# Mutating a nanobody against flagellar protein FliT

The starting design was a 121-residue nanobody directed at FliT from Methylobacter, whose sequence here may represent a single domain. All structures and binding effects below were computed rather than measured, so even the plausible ones remain predictions.

Target: MSLSIQQNKLAEIIDFTDKMLGYANAGDWESVDALQRIRDGVITDLFSDSVIVEADFLAEQIRHILKVDKEIMALGWLYRNDLQEQLRKIQQGKSAVKAYSAL

Starting nanobody, numbered sequentially along the chain: QVQLQESGGGLVQAGGSLRLSCAASGRTFSIAAMGWFRQAPGTEREFVAAITWSGGTTYYADSVKGRFTISIDKAKNTVYLQMNSLKPEDTAVYYCAANAEIYGGKYEDYWGQGTQVTVSS

Computed backbone of the complex, before any changes:
Amino acid sequence: MSLSIQQNKLAEIIDFTDKMLGYANAGDWESVDALQRIRDGVITDLFSDSVIVEADFLAEQIRHILKVDKEIMALGWLYRNDLQEQLRKIQQGKSAVKAYSAL
Amino acid sequence: QVQLQESGGGLVQAGGSLRLSCAASGRTFSIAAMGWFRQAPGTEREFVAAITWSGGTTYYADSVKGRFTISIDKAKNTVYLQMNSLKPEDTAVYYCAANAEIYGGKYEDYWGQGTQVTVSS
């Protein structure tokens, strides 16, 4: 794998990472999941060969990916807790309707 | 291990205010998010509010929007819950929660022991 091909793959990984954050902020977790699967494929391809990208530059890009992934995960944690609260409210409403109907 | 310690609970009259604090401590760890939950006797634990550590994005349960404010102090590894216009239905044990990683580990949920908030009419 040539240096230019590796640089292009690394740029794709960064682009997917930044797009995933945008979708996470918009609450579009289906798009986050879809992009993550595609990005994982490109990551696997890049590291299947000896990486000849300059080490300090590669490390900087990896730090960016990890920082953004942490925020995406934090947003996911907030989303799951909000979703569980909405489900709790729905179950309370169903229980109230069921109790009323049984009268 | 990440340890969470709540403080600031107590007895307050309806319409009053309280400020809860939760400090995170332990060996080297990284916080992704922190939040507040509450549980009244005979009920399931309910989500109150949460905040992302780096981005400061906030979520609130509908029952507390406009009355409660979540905030953080990164230097102290502390999350706050400012509770204004308190109502008797806000009476509960309030739990701090954090999603955090101990370096080399997975992100896991950590919980405090809870602090009682009682709102009298």

The nanobody lay along a helical face of the target. CDR1 met target K70, A74 and W77, CDR2 covered E71 through D82, and CDR3 rested on M73 and W77. Framework residues reached target N81, E85, R88 and K89. Every mutation was made in the binder, and each variant was compared with the baseline, the best design up to that point.

## 1. I51L and N99L

I51 in CDR2 grazed target L78, and N99 in CDR3 lay against target W77. The computed result was tighter binding, and both mutations entered the baseline.

L51 remained peripheral, while L99 contacted target M73 as well as W77. Leucine plausibly suited these nonpolar neighbours better than a polar amide did, although neither mutation was tested alone.

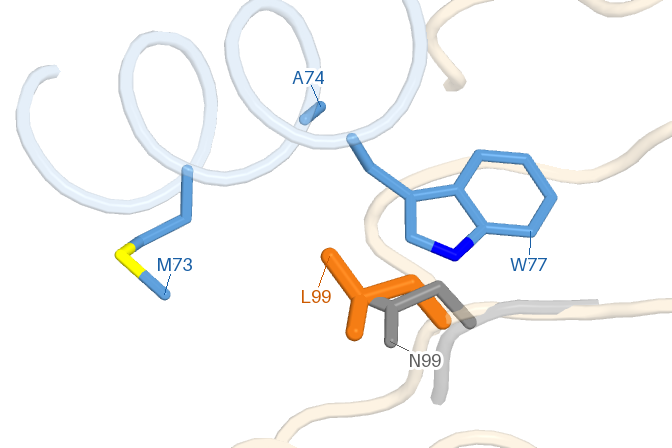
N99L beside target M73, A74 and W77, with the old side chain gray, the new one orange and target residues blue. Dashes in these pictures mark polar contacts in a single prediction; a bond that most other predictions lack is treated as absent in the text.

## 2. G35S, Y59F and L99I

G35 skimmed target W77, Y59 rested on D82, and L99 met M73 and W77. The predicted outcome was a large loss against the baseline.

S35 and I99 kept similar contacts, but F59 shifted to target L75 and L78, and binder E46 lost its salt bridge to R88. The framework's hold may have been disturbed.

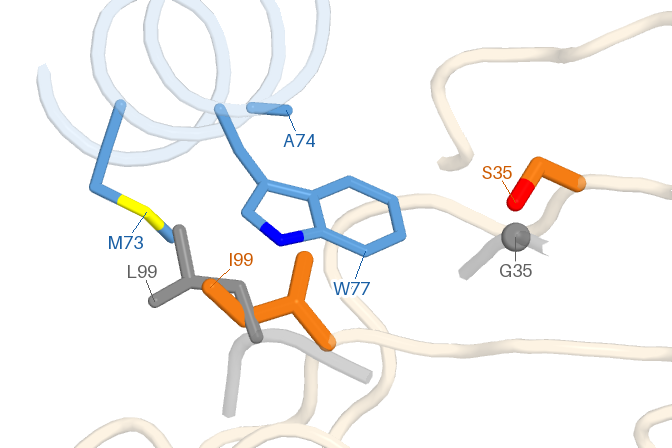
L99I and G35S near target M73, A74 and W77.

## 3. G104L

G104 in CDR3 had no lasting target contact. With leucine in its place, predicted binding was roughly maintained, and the baseline stayed unchanged.

L104 reached target L66. This nonpolar pairing at the edge of the site apparently added little by itself.

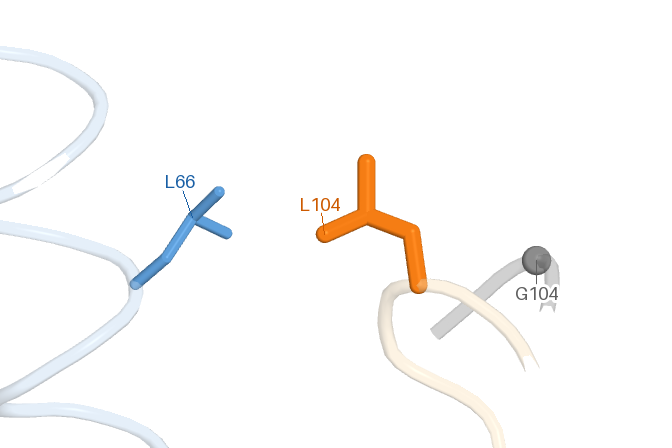
G104L with target L66.

## 4. Y59R and A98W

Y59 lay against target D82, while A98 only brushed W77. This form of the binder was predicted to grip less tightly.

R59 formed a salt bridge with target D82 and a hydrogen bond to the L78 backbone, but W98 found no stable partner. Binder D62 lost its salt bridge to K89, and L99 left M73. Such losses may have outweighed the new charge pair.

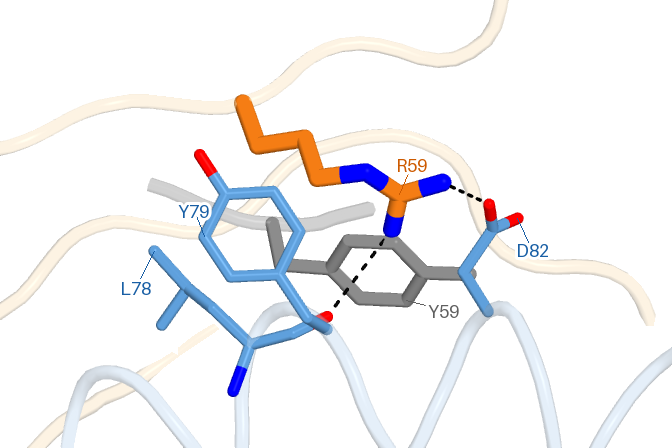
Y59R among target L78, Y79 and D82.

## 5. G35S, Y59F and Y107L

G35 bordered target W77, Y59 touched D82, and Y107 spanned K70 and M73. In the model, the binder ended up binding far worse.

S35 pressed on target W77, F59 moved to L78, and L107 kept only M73. The backbone hydrogen bond from binder I31 to K70 disappeared, while binder E101 paired with that lysine. G35S and Y59F had now shared two large losses, though their effects could not be separated.

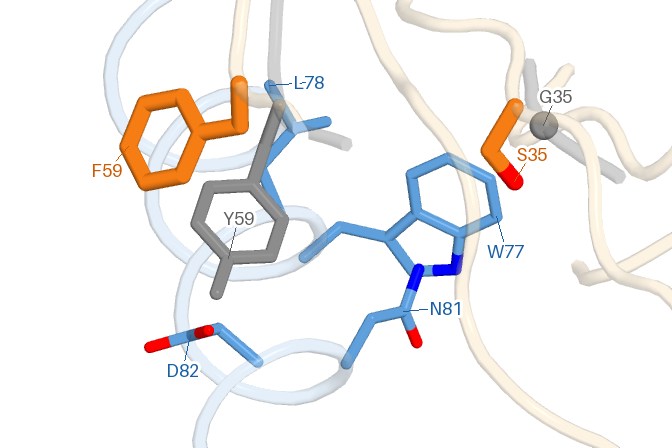
Y59F and G35S with target W77, L78, N81 and D82.

## 6. Y103S, G104L and D109E

Y103 and G104 made no persistent target contacts, whereas D109 hydrogen-bonded to target W77. With these mutations, predicted binding improved, and all three were carried forward.

S103 stayed free, L104 met target L66, and E109 only grazed W77. These contacts did not explain the gain. Since G104L alone had been neutral, the benefit probably required at least one of the other mutations.

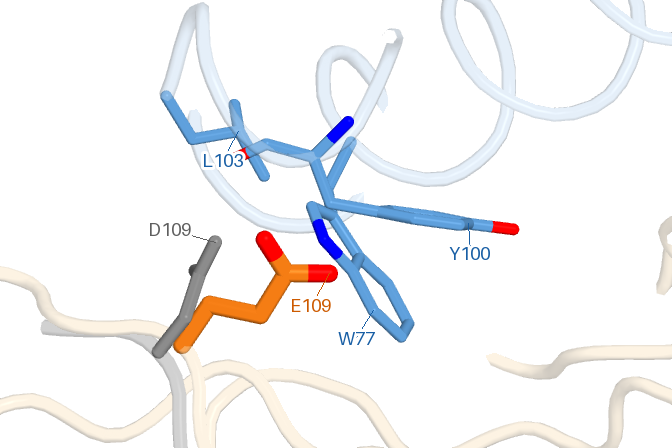
D109E with target W77, Y100 and L103.

## 7. M34F

M34 in CDR1 made only glancing contact with target W77. The calculation gave tighter binding, and F34 joined the baseline.

F34 was just as marginal at the interface, but binder L99 regained a contact with target M73 that had lapsed in variant 6. Position 34 usually faces a nanobody's core, so the ring may have helped by supporting the loops.

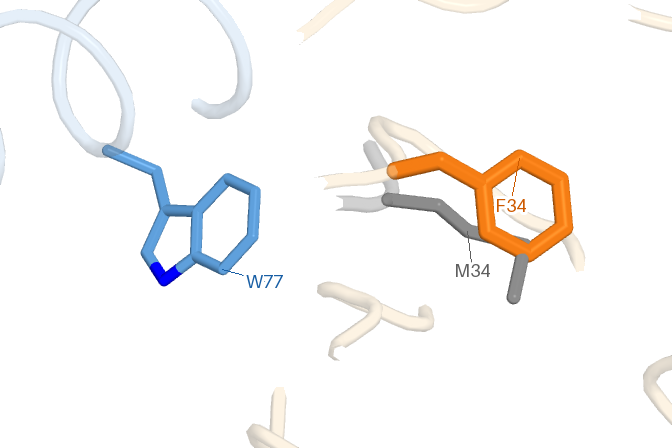
M34F near target W77.

## 8. T57L

T57 in CDR2 sat against target L75. Relative to the baseline, the predicted outcome was a large loss.

L57 merely brushed target N25, E71, L75 and L78, and binder T52 also lost L75. The compact threonine seems to have fitted where a longer side chain could not settle, despite its nonpolar neighbours.

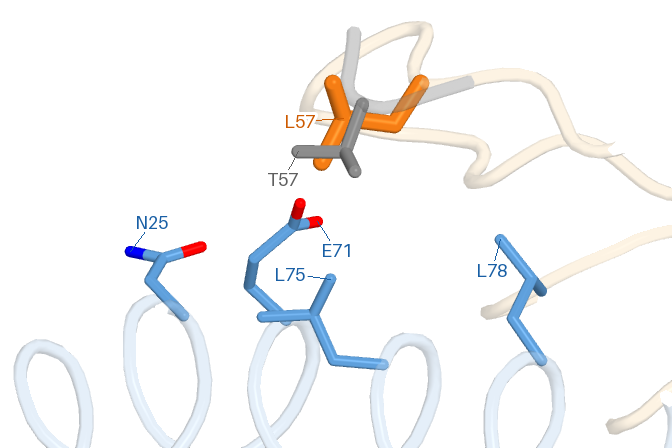
T57L amid target N25, E71, L75 and L78.

## 9. A98P, L104Y and E109Q

A98 skimmed target W77 and L104 touched L66. In this baseline, E109 lay against W77 and hydrogen-bonded to it. With the mutations applied, predicted binding was sharply reduced.

The complex could not be modelled reliably, leaving no new contacts to interpret. Proline might have distorted the base of CDR3, but this was conjecture.

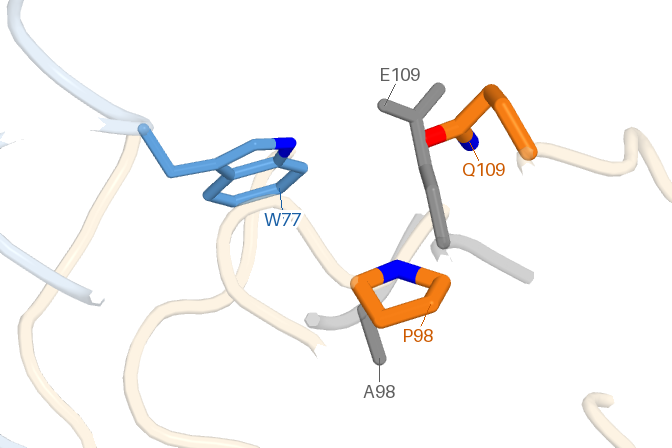
E109Q and A98P beside target W77, with the variant laid onto the earlier design's pose.

## 10. S30T, G35T and Y59R

S30 hydrogen-bonded to target K70, G35 bordered W77, and Y59 met D82. This variant was expected to hold the target less tightly.

T30 preserved the hydrogen bond, T35 pressed on target W77, and R59 lay on L78 without bridging to D82. Binder F47 lost N81 and T52 lost L75, suggesting a poorer fit along the helix.

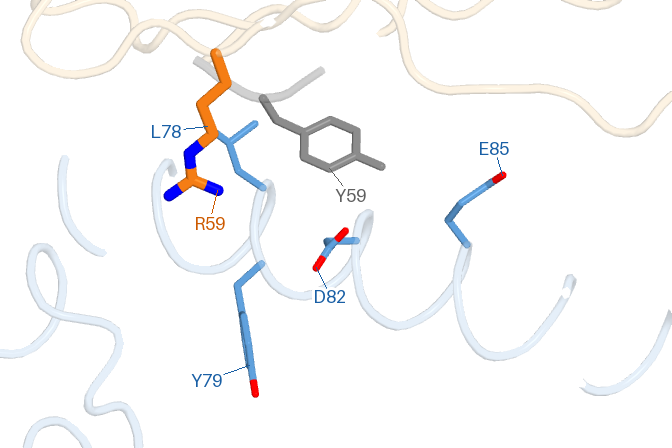
Y59R with target L78, Y79, D82 and E85.

## 11. G35S and A97D

G35 lightly touched target W77, and A97 sat directly against it. The modelled binder ended up binding much worse.

Both new side chains contacted the tryptophan, while the framework lost contacts with target N81, E85 and R88. Burying aspartate beside an aromatic ring was probably costly, and serine may have added crowding.

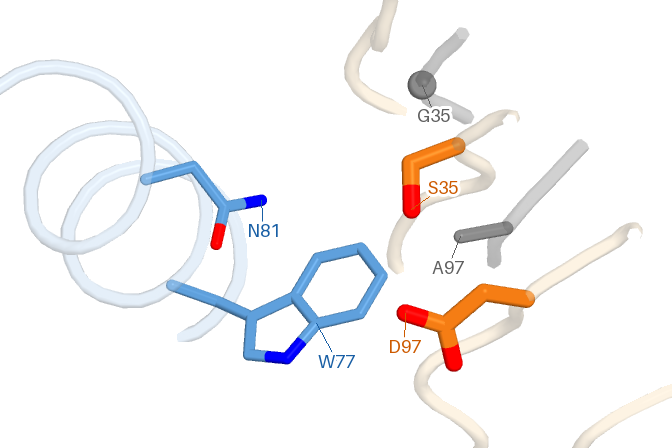
G35S and A97D near target W77 and N81.

## 12. G55F and Y107F

The G55 backbone hydrogen-bonded to target E71, and Y107 covered K70 and M73. With both replaced, predicted binding weakened.

F55 kept that bond and spread across target L21, K67 and V68, while F107 retained the tyrosine's partners. However, binder E46 came away from R88 and F47 from N81. Extra contact at one end may have unseated the other.

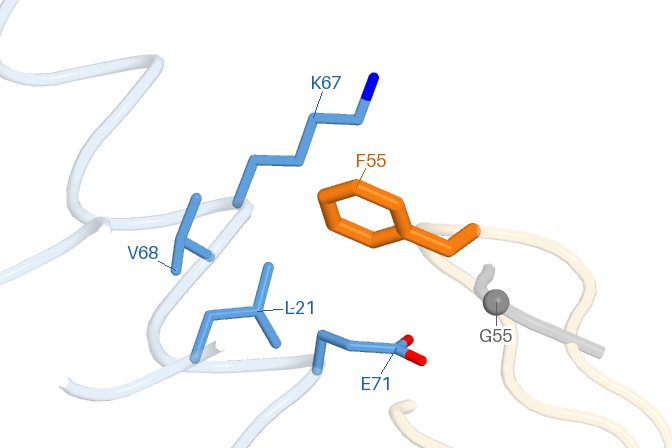
G55F among target L21, K67, V68 and E71.

## 13. S30N, I31Y and S54I

S30 and the I31 backbone hydrogen-bonded to target K70, while S54 grazed E71. The computed result was far weaker binding.

I54 reached target K67, but N30 only brushed K70 and Y31 had no lasting contact. Binder A32 and Y107 also lost K70. A salt bridge from binder E101 apparently could not replace the original grip on this lysine.

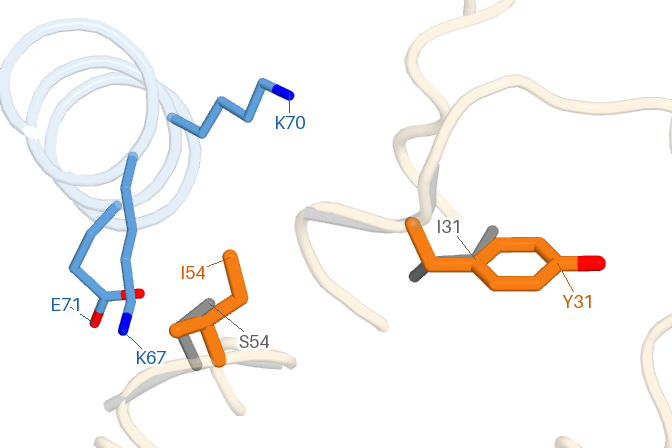
S54I and I31Y with target K67, K70 and E71.

## 14. A50I and Y107D

A50 rested on target L78, and Y107 on K70 and M73. The predicted outcome against the baseline was a loss.

I50 extended to target W77 and N81, but D107 kept only M73. Binder S30 and I31 lost their hydrogen bonds to K70, although the F29 backbone gained one. Removing the aromatic ring may have loosened the lysine's seat.

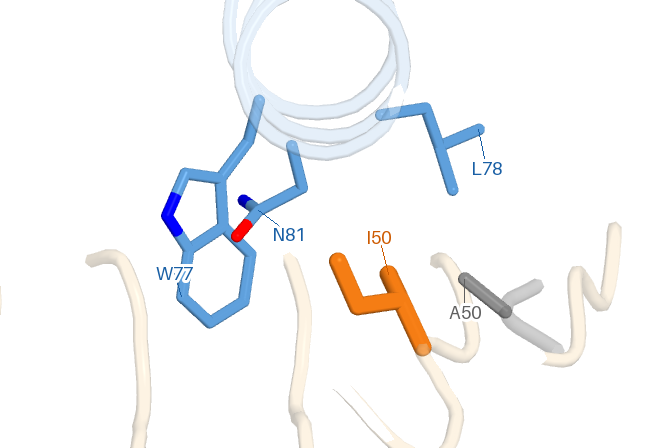
A50I with target W77, L78 and N81.

## 15. G35R and L104I

G35 lay at the edge of target W77, and L104 touched L66. With these mutations applied, expected binding was greatly reduced.

R35 contacted target W77 and hydrogen-bonded to N81, while I104 only skimmed L66. Binder F37 lost N81, E44 lost R88, and S30 lost its bond to K70. As with other replacements for G35, the added side chain may have taken up needed space.

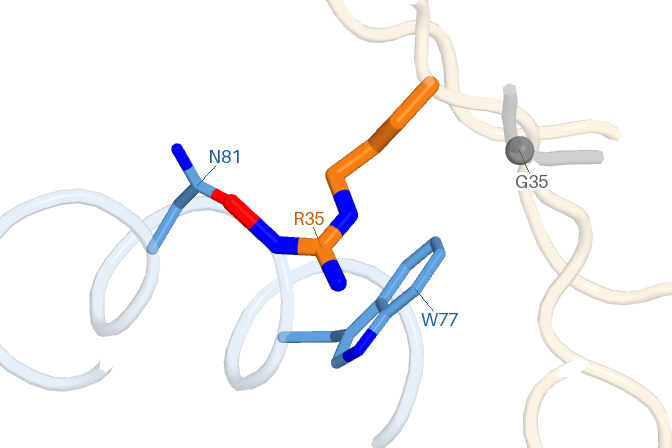
G35R beside target W77 and N81.

## 16. A32P

A32 in CDR1 nestled against target K70. The proline form was predicted to grip far less tightly.

P32 still touched K70, but binder S30 and I31 lost their hydrogen bonds to it, and binder E101 paired with it instead. This isolated mutation suggested that CDR1 needed a precise local shape to hold the lysine.

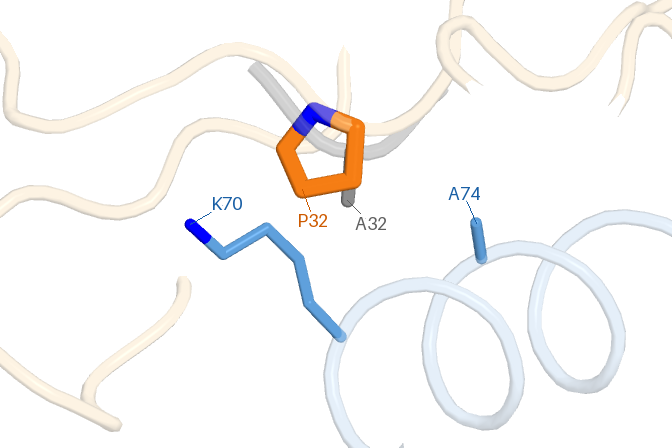
A32P with target K70 and A74.

## 17. A32V, L99D and E109D

A32 met target K70, L99 covered M73 and W77, and E109 hydrogen-bonded to W77. By prediction, the binder ended up binding far worse.

D109 kept its bond and V32 added target A74, but the CDR1 hydrogen bonds to K70 vanished again. D99 lost target M73 and placed a charge against W77. Either disruption could have contributed.

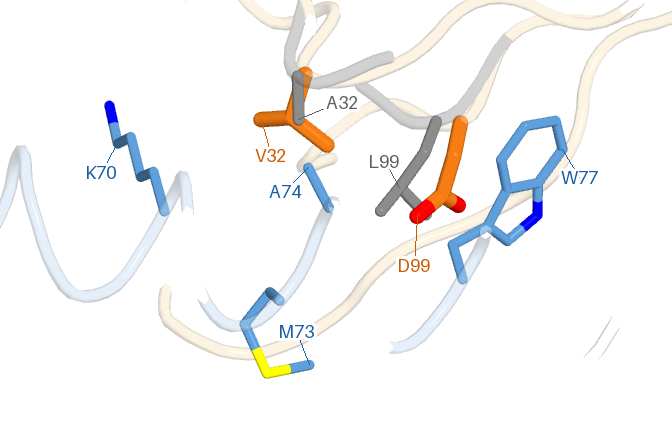
L99D and A32V among target K70, M73, A74 and W77.

## 18. A32I, G56K and A97I

A32 touched target K70 and A97 touched W77, while G56 had no regular partner. With these mutations, predicted binding weakened greatly.

I32 spread onto target M73 and A74, I97 stayed on W77, and K56 merely grazed E71. Binder S30 and I31 again released K70. That loss accompanied every larger residue tried at position 32, suggesting limited room.

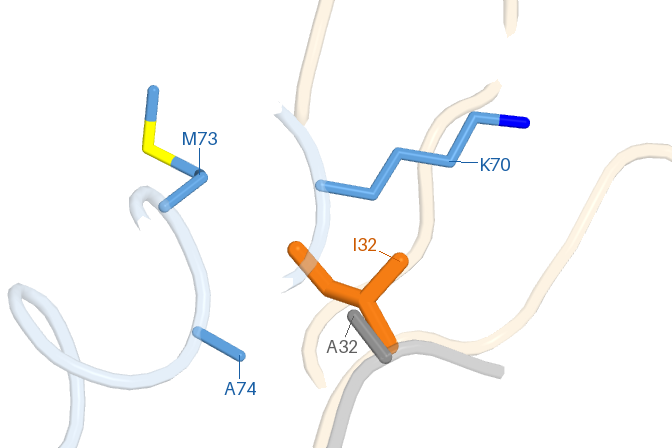
A32I with target K70, M73 and A74.

## The resulting design

Variant 7 was the best overall, carrying M34F, I51L, N99L, Y103S, G104L and D109E. Its interface was modelled with confidence, and it was predicted to bind far better than the start.

Final nanobody: QVQLQESGGGLVQAGGSLRLSCAASGRTFSIAAFGWFRQAPGTEREFVAALTWSGGTTYYADSVKGRFTISIDKAKNTVYLQMNSLKPEDTAVYYCAALAEISLGKYEEYWGQGTQVTVSS

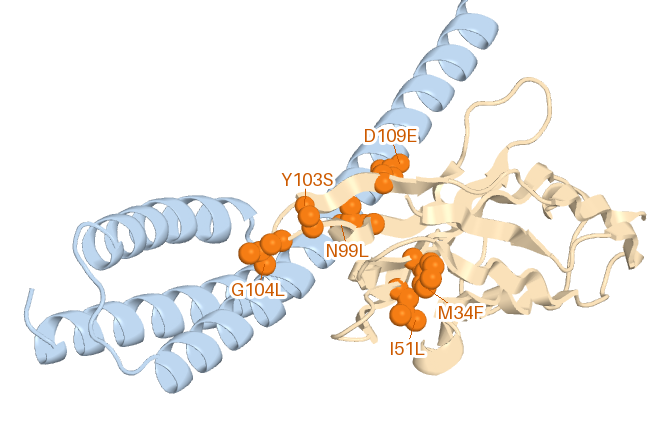
The whole final complex, with the target pale blue, the binder pale orange and side chains that differ from the start as orange spheres.

## What this target wants from a binder

The predictions favored a close, largely nonpolar fit around target M73 and W77. Binder A33 and A97 offered small side chains, L99 spanned both residues, and E109 hydrogen-bonded to the tryptophan. F34 helped, probably indirectly. Every variant replacing G35 fared worse, as did those with aspartate at 97 or 99, though always alongside other mutations.

At target K70, the predictions favored hydrogen bonds from binder S30 and the I31 backbone, with a small alanine at 32 and an aromatic ring at 107. Variants that enlarged A32 or brought binder E101 into a salt bridge with K70 consistently fared far worse.

Along target E71, L75 and L78, the preferred design kept compact binder residues at A50, T52, G55 and T57, and leucine at 57 was strongly disfavored. Farther along, it retained Y59 on target D82, aromatic F37 and F47 near N81, and acidic E44, E46 and D62 facing R88 and K89. Overall, the predictions favored preserving this whole line of contacts and avoiding added bulk or charge that gained a local interaction while loosening the rest.